# Fitting a nanobody to a bacterial response regulator receiver protein

The site on this bacterial response regulator receiver protein posed a problem of mixed chemistry. Across strands, helices and a loop, isoleucines and leucines lay among glutamines, serines and glutamates, so a binder had to cover nonpolar surface without stranding the polar groups beside it. All structures and binding outcomes here were predicted, and none was measured.

Target sequence: MSEKQLILTVDTNHHNLKLLNKFLEKEGYQTISANSLEELDQILNQSLKIQLVLLDLTGFKSSIWERCEQIKNRQIPFLVISPRQNTVIQQASLAHGARSMLIKPLAIKQFLGLIKSFLKD

Starting nanobody (VHH): EVQLVESGGGLVQPGGSLRLSCTASGMDLTDHLTGWYRQAPGNQRELAATINRVGEIKYADSVKGRFTISRDKNTVYLQMNSLKPEDTAVYYCHLFVIYGGGRFSNYWGQGTQVTVSS

Co-folded model of the target and the binder:
Amino acid sequence: MSEKQLILTVDTNHHNLKLLNKFLEKEGYQTISANSLEELDQILNQSLKIQLVLLDLTGFKSSIWERCEQIKNRQIPFLVISPRQNTVIQQASLAHGARSMLIKPLAIKQFLGLIKSFLKD
Amino acid sequence: EVQLVESGGGLVQPGGSLRLSCTASGMDLTDHLTGWYRQAPGNQRELAATINRVGEIKYADSVKGRFTISRDKNTVYLQMNSLKPEDTAVYYCHLFVIYGGGRFSNYWGQGTQVTVSS
Repeated sequence: MSEKQLILTVDTNHHNLKLLNKFLEKEGYQTISANSLEELDQILNQSLKIQLVLLDLTGFKSSIWERCEQIKNRQIPFLVISPRQNTVIQQASLAHGARSMLIKPLAIKQFLGLIKSFLKD
Repeated sequence: EVQLVESGGGLVQPGGSLRLSCTASGMDLTDHLTGWYRQAPGNQRELAATINRVGEIKYADSVKGRFTISRDKNTVYLQMNSLKPEDTAVYYCHLFVIYGGGRFSNYWGQGTQVTVSS
């Protein structure tokens, strides 16, 4: 019996995490969420089989990039979610290993299609 | 309810040693992420040493080679050798429990002061 795929959601906005997690769980995924760098570090240190990270950079300081490198080094795909197109953020995200950047509000079909593409190659 | 009680802090000269202990009530520590964080005045709390549910150990770069973490069923230890003034901080015992379904809890001790000064 296969376990549900685990998605790590990272956002300083607790309300956003609740909405995103509820949506992902309805789609059949398991979620775990970090609301801070400390929580993110604790989750990353727990030896969980995380298959995708969804990361909203809003509210994090530049030290978030060190965590992106850790996620890349573990070969976990991650996507950056942003409220606005920002070429500086996009370039930094890709340089630190992000697979893509998504702009809010998220189109449901595109979002799910992208998630599925990374979870099974 | 899980309670974490630290002991072993104190004042020590540079180059000295201290051994911190943290006893957990109501929880088997070997199944979870546990360890030690520290916070110096004016700074954010930072990881010093952790051991996770599969026995993998992580140290902050600043303490590697000087600190050793270990644990048994209900106690986690931090052996601190070759202490430096920069190690002065409040040391917090930490336990991270995942309950399934994406839910987790952080448990923190009250902290024990470590002061390295001549």

Residues are numbered sequentially along each chain, with no antibody numbering scheme, and every mutation was made in the binder.

## Step 1: Leu33→Ile/Lys58→Asp/Asn106→Pro

In the starting binder, Leu33 of CDR1 packed against the target's Gln42 and Asn45, and its backbone hydrogen-bonded to Gln46. Lys58 of CDR2 grazed Asn45, and Asn106 of CDR3 hydrogen-bonded to Gln42. Replacing all three was computed to be unfavorable.

The pose shifted, bringing Ile33 against the target's Leu48 and Asp58 into a hydrogen bond with Ser47, while Pro106 found no steady partner. Hydrogen bonds to Asn45 and a framework salt bridge to Glu38 disappeared. New contacts apparently did not compensate, though no single mutation could be blamed.

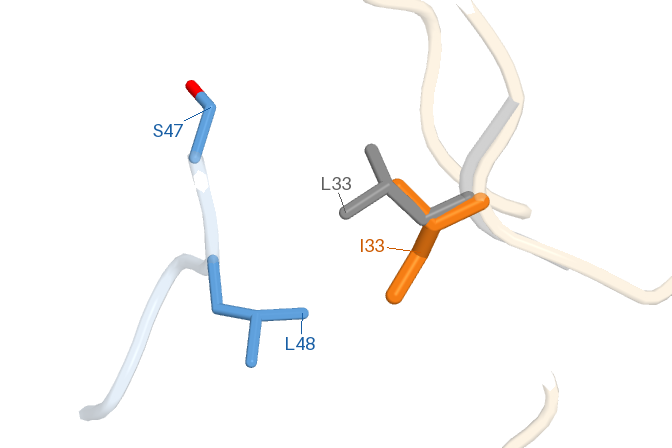
Leu33→Ile near target Ser47 and Leu48, with the old binder laid onto the new pose, the old side chain gray, the new one orange and target residues blue. In every panel, a dashed line is a polar contact in that particular model; the text goes by what most predictions agree on, which may be fewer bonds.

## Step 2: Asn52→Gln/Gly102→Phe/Phe104→Met

Asn52 of CDR2 hydrogen-bonded to the backbone of the target's Asn45. In CDR3, Gly102 brushed Thr31 and Ile32, and Phe104 rested on Ile32, Glu39 and Ile43. The variant was a far poorer predicted binder than the starting design.

It could not be placed with confidence. Crowding at position 102 and loss of the ring at 104 were both plausible causes.

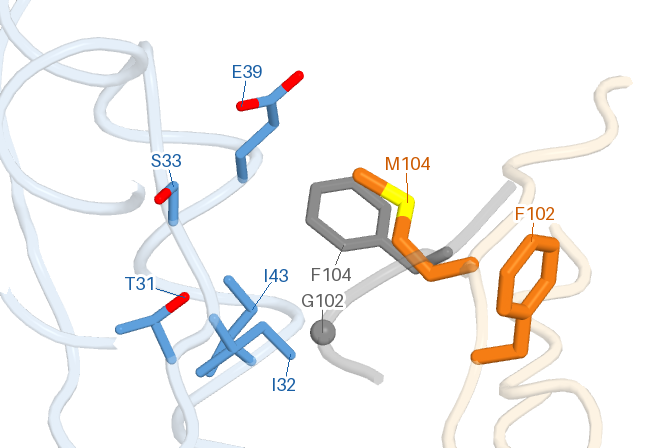
Phe104→Met and Gly102→Phe, laid onto the earlier pose, near target Thr31, Ile32, Ser33, Glu39 and Ile43.

## Step 3: Gly102→Thr

Gly102, in light contact with the target's strand at Thr31 and Ile32, was mutated alone. The prediction was essentially unchanged, and glycine stayed.

Thr102 packed along Gln30, Thr31 and Ile32 and hydrogen-bonded to the Thr31 backbone, but the binder's Ile98 lost touch with Ile32. One contact may simply have been traded for another.

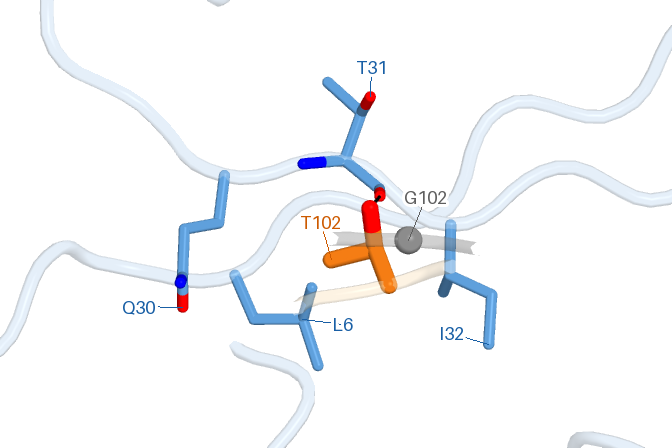
Gly102→Thr beside target Leu6, Gln30, Thr31 and Ile32.

## Step 4: Phe96→Tyr

Phe96 of CDR3 lay against Gln42, Ile43 and Gln46 on the target. Adding a hydroxyl to its ring brought a large predicted loss.

No reliable pose emerged. Despite the glutamines nearby, the hydroxyl probably lacked either room or a well-placed partner, and burying an unpaired polar group is costly.

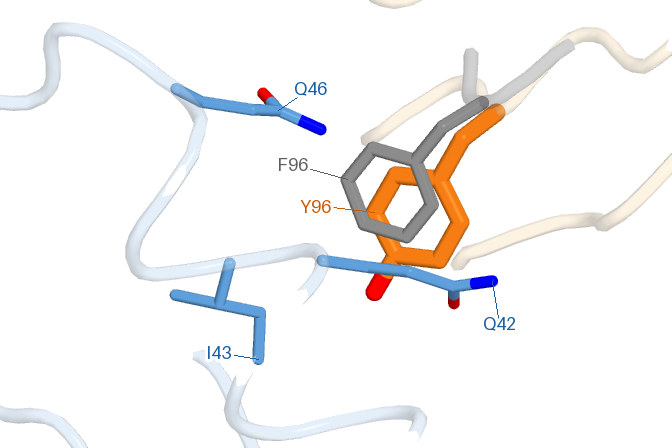
Phe96→Tyr with target Gln42, Ile43 and Gln46.

## Step 5: Ile98→Val

Ile98 of CDR3 touched the target's Ile32, Gln46 and Leu48. Valine, shorter by one carbon, came out ahead in the prediction and gave the new best design so far.

Val98 kept Gln46 and Leu48 but no longer reached Ile32. The contacts alone did not explain the gain, although a smaller branched side chain may have seated more easily.

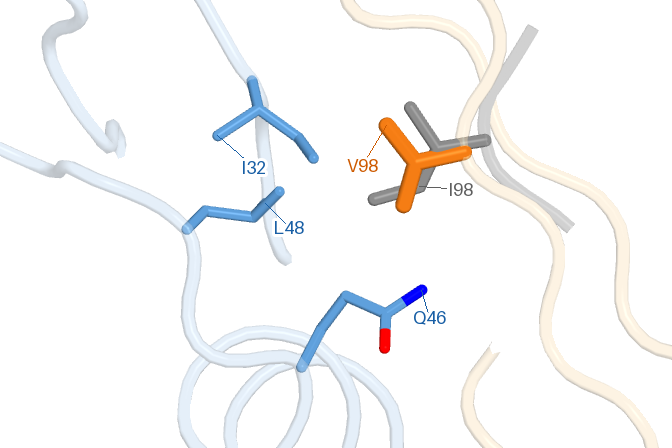
Ile98→Val with target Ile32, Gln46 and Leu48.

## Step 6: Phe96→Tyr

With Val98 in place, Phe96 still packed on the target's Gln42, Ile43 and Gln46, and its backbone hydrogen-bonded to Gln46. Tyrosine here made the design much less likely to bind, by the model.

The pose was again uncertain, suggesting that a smaller neighbor had done nothing to accommodate the hydroxyl.

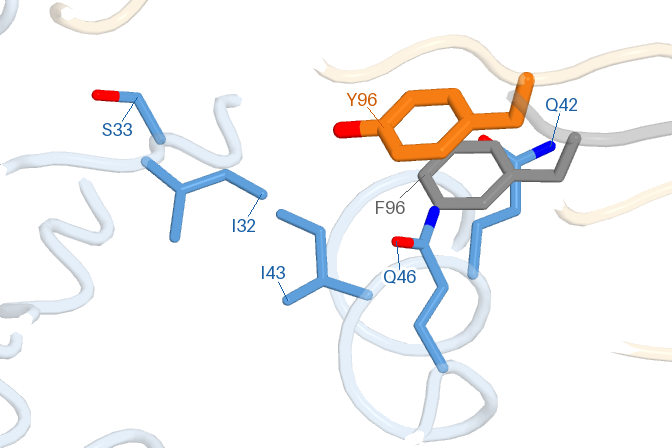
Phe96→Tyr in the Val98 design, with target Ile32, Ser33, Gln42, Ile43 and Gln46.

## Step 7: Leu33→Val

The binder's Leu33 still lay on the target's Gln42 and Asn45, with a backbone hydrogen bond to Gln46. Shortening it to valine produced a large predicted gain, and the mutation was carried forward.

The binder settled into a different pose, with Val33 on Leu48. Its CDR2 gave up hydrogen bonds to Asn45, as Asn52 moved to Ser47 and Arg53 bonded to Gln30. A compact side chain seemed to allow a better overall fit. Isoleucine had also reached Leu48 in step 1, so that contact alone did not guarantee a gain, but the accompanying mutations clouded the comparison.

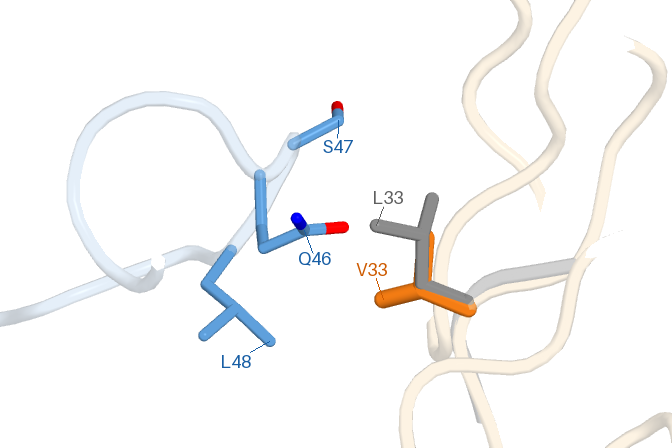
Leu33→Val near target Gln46, Ser47 and Leu48, with the old binder laid onto the new pose.

## Step 8: Val54→Asp/Lys58→Glu/Gly101→Glu

Val54 of CDR2 now packed against the target's Lys49, Lys58 had no steady partner, and the backbone of Gly101 in CDR3 hydrogen-bonded to Asn21 and Glu25. Making all three acidic left the design about level in the prediction, and the set was not kept.

Asp54 formed a salt bridge with Lys49, while Glu58 stayed free. Glu101 made backbone hydrogen bonds to Glu25 and Thr31 but put its charge near that of Glu25. Attraction and repulsion may have offset each other, or both may have been weak.

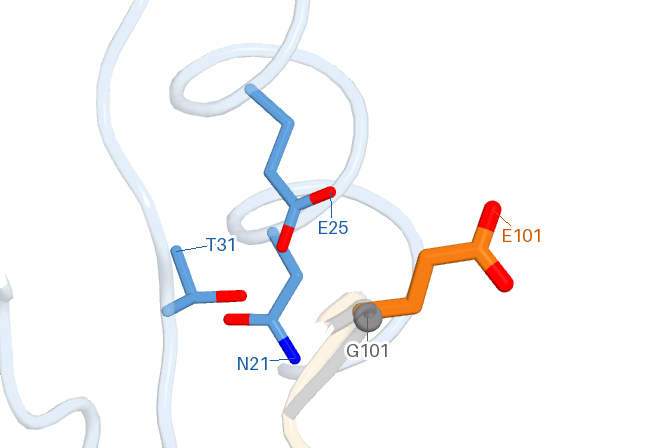
Gly101→Glu near target Asn21, Glu25 and Thr31.

## Step 9: Val54→Asp

Val54, resting on the target's Lys49, was next mutated by itself. This was computed to be roughly neutral, so valine remained.

Asp54 kept the packing and added the salt bridge. Charged groups must shed water to pair, which may have consumed the benefit.

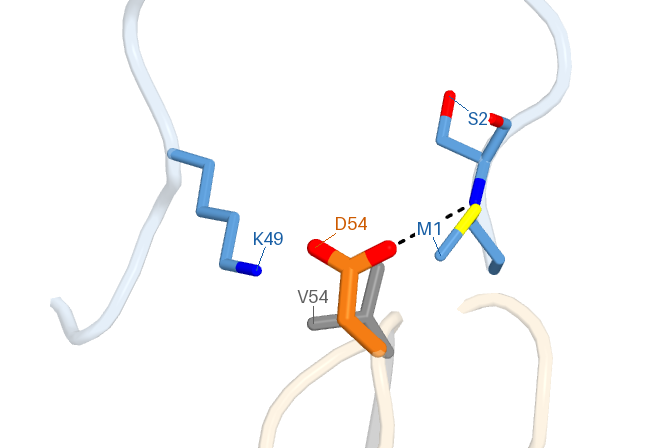
Val54→Asp with target Met1, Ser2 and Lys49.

## Step 10: Lys58→Glu/Gly101→Glu/Ser105→Gly

Neither Lys58 nor Ser105 of CDR3 had a steady target contact, while the Gly101 backbone bonded to the target's Asn21 and Glu25. The triple mutant was a better predicted binder and became the best design so far.

Glu58 and Gly105 made no lasting contact, and Glu101 kept a backbone bond to Glu25 despite their like charges. These contacts offered no explanation. Both glutamates had appeared in the neutral step 8, hinting that Gly105 eased the loop's conformation, but it was never tested alone.

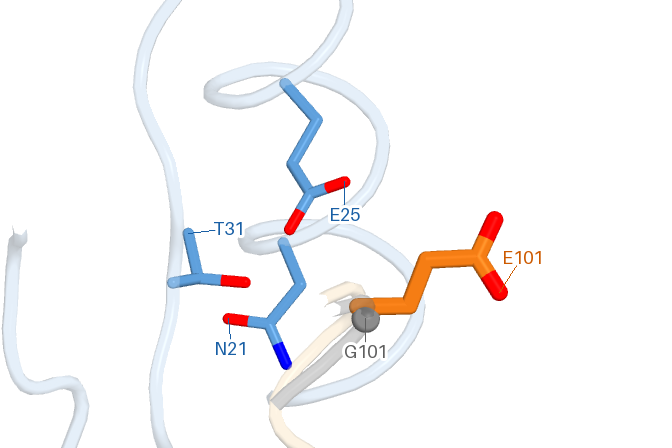
Gly101→Glu beside target Asn21, Glu25 and Thr31.

## Step 11: Gly100→Ser/Gly102→Tyr/Phe104→Tyr

In CDR3, Gly100 skimmed the target's Glu25, Gln30 and Thr31, and Gly102 paired backbone to backbone with Thr31 and Ser33. Phe104 covered Ile32, Glu39, Gln42 and Ile43. Enlarging all three came out far behind in the prediction.

The model found no dependable pose. Backbone pairing requires a close approach, which a ring at 102 may have blocked, though either other mutation could have contributed.

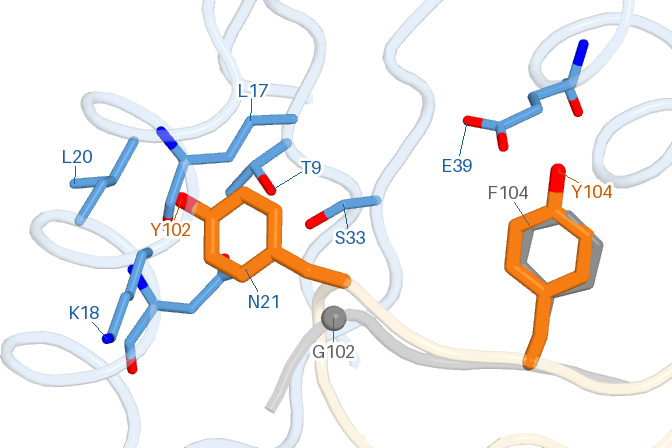
Phe104→Tyr and Gly102→Tyr, laid onto the earlier pose, with target residues including Leu17, Asn21, Ser33 and Glu39.

## Step 12: Val98→Tyr

In the current pose, Val98 sat among the target's Gln30, Ile32 and Leu48. Tyrosine there was computed to be strongly unfavorable.

No convincing complex was predicted. A space that suited valine was probably too small for a phenol ring.

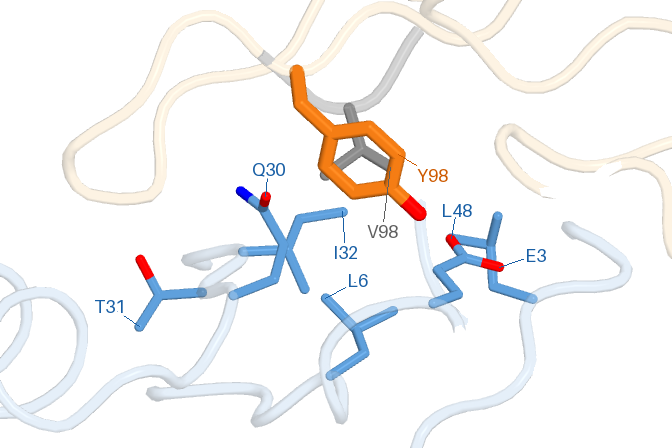
Val98→Tyr with target Glu3, Leu6, Gln30, Thr31, Ile32 and Leu48.

## Step 13: Phe96→Ala/Val98→Phe/Arg103→Gly

Phe96 now contacted the target's Ile32, Ile43, Gln46 and Leu48, next to Val98 on Gln30, Ile32 and Leu48. Arg103 of CDR3 only grazed Thr31. The result was a large predicted loss.

The binder had no well-defined placement. Moving the ring from 96 to 98 plausibly emptied one space and overfilled another, but the three effects could not be separated.

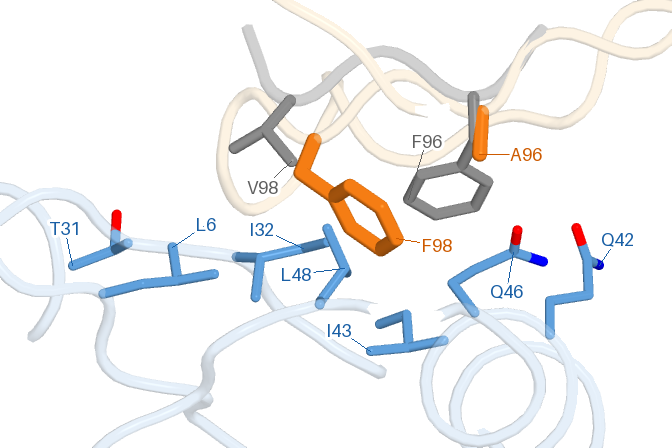
Val98→Phe and Phe96→Ala, laid onto the earlier pose, with target residues including Ile32, Ile43, Gln46 and Leu48.

## Step 14: Phe104→Leu

Phe104 spanned the target's strand at Ile32 and its helix at Glu39, Gln42 and Ile43. With leucine instead, the design was a much poorer predicted binder.

Leu104 held both isoleucines but missed Glu39 and Gln42, and the binder's Asn106 lost its hydrogen bond to Gln42. Nonpolar character was apparently not enough without the breadth of the ring.

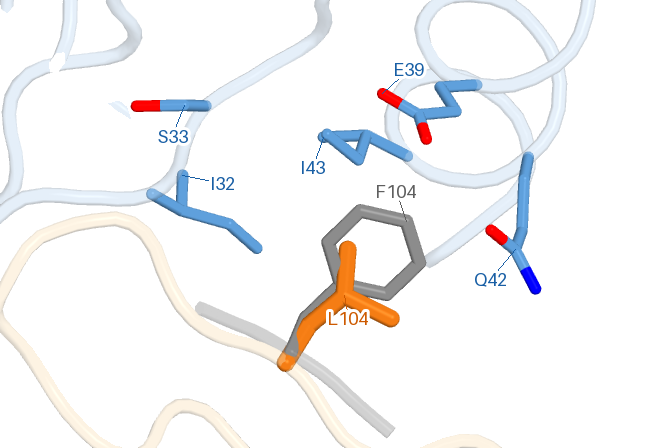
Phe104→Leu with target Ile32, Ser33, Glu39, Gln42 and Ile43.

## Step 15: His94→Leu/Phe96→Asn/Glu101→Asn

His94 of CDR3 lightly touched the target's Gln46, Phe96 lay on Ile32, Ile43, Gln46 and Leu48, and Glu101 made its backbone bond to Glu25. By the model, the variant was far less likely to bind.

Its pose was unresolved. A small amide in the largely nonpolar seat of Phe96 was the likeliest cause, though it was not isolated.

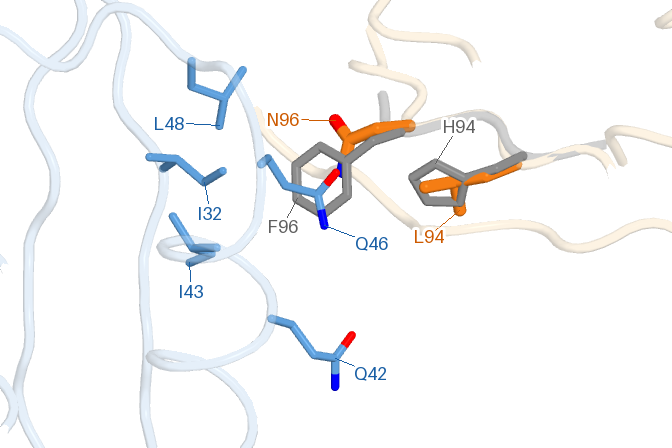
Phe96→Asn and His94→Leu, laid onto the earlier pose, with target Ile32, Gln42, Ile43, Gln46 and Leu48.

## Step 16: Val98→Ala/Glu101→Asp/Arg103→His

Val98 packed on the target's Gln30, Ile32 and Leu48, Glu101 lay by Glu25, and Arg103 brushed Thr31. Shortening all three was computed to be highly unfavorable.

Ala98 reached only Leu48, Asp101 paired with the Thr31 backbone, and His103 had no steady contact. Elsewhere the binder's Phe96 left Leu48 and Arg53 lost Gln30. Thinner packing may have outweighed the new backbone bonds.

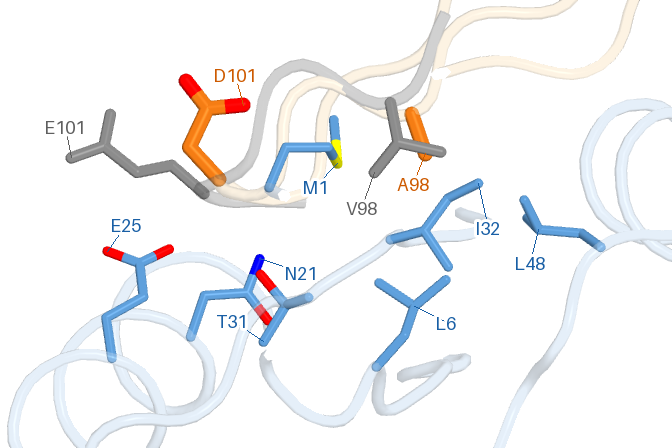
Val98→Ala and Glu101→Asp with target residues including Glu25, Thr31, Ile32 and Leu48.

## Step 17: Asn52→Arg

Asn52 both packed against and hydrogen-bonded to the target's Ser47. Arginine came out behind in the prediction.

Arg52 retained the packing without the hydrogen bond, and the binder's Val98 slipped off Leu48. Its Glu58 picked up Ser47 and Val54 touched Glu3, but the long side chain seemed to have disturbed the fit.

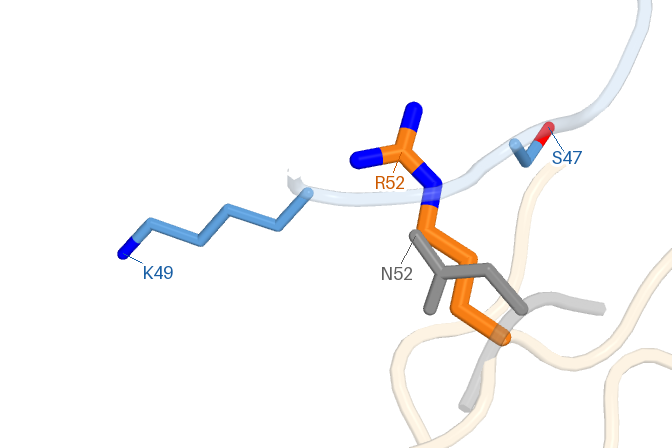
Asn52→Arg with target Ser47 and Lys49.

## The resulting design

The best design overall came from step 10 and carried Leu33→Val/Lys58→Glu/Ile98→Val/Gly101→Glu/Ser105→Gly. It was a far better predicted binder than the start, with a confidently modelled interface.

Final sequence: EVQLVESGGGLVQPGGSLRLSCTASGMDLTDHVTGWYRQAPGNQRELAATINRVGEIEYADSVKGRFTISRDKNTVYLQMNSLKPEDTAVYYCHLFVVYGEGRFGNYWGQGTQVTVSS

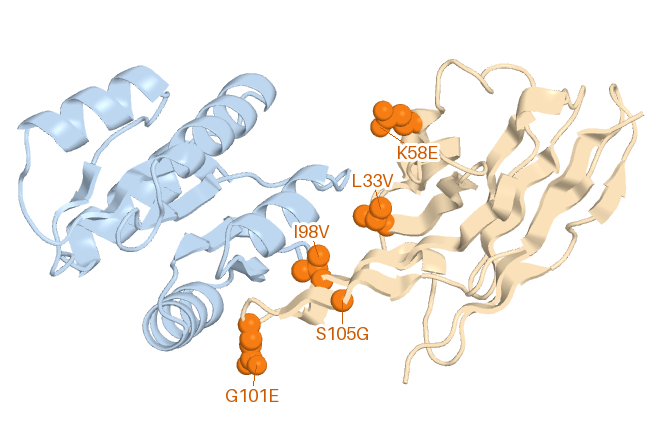
The whole final complex, with the target pale blue, the binder pale orange and side chains that differ from the start as orange spheres.

## What this target wants from a binder

The predictions favored closely sized nonpolar side chains over the target's Ile32, Ile43 and Leu48: phenylalanine at binder positions 96 and 104, and valine at 33 and 98. Around that core, the favored design paired the Gly102 backbone with the target's Thr31 and Ser33. Its Asn52, Arg53 and Asn106 hydrogen-bonded to the target's Ser47, Gln30 and Gln42 respectively, and its Glu56 formed a salt bridge with Lys49, although Arg53 and Glu56 were never varied.

The predictions argued against tyrosine at 96 or 98, leucine at 104 and arginine at 52. Rings at 102 and alanine at 98 were also suspect, but were tried only alongside other mutations. Added polar contacts at 54 and 102 brought no predicted gain, so the model seemed to reward the fit of the core more than extra bonds at its rim.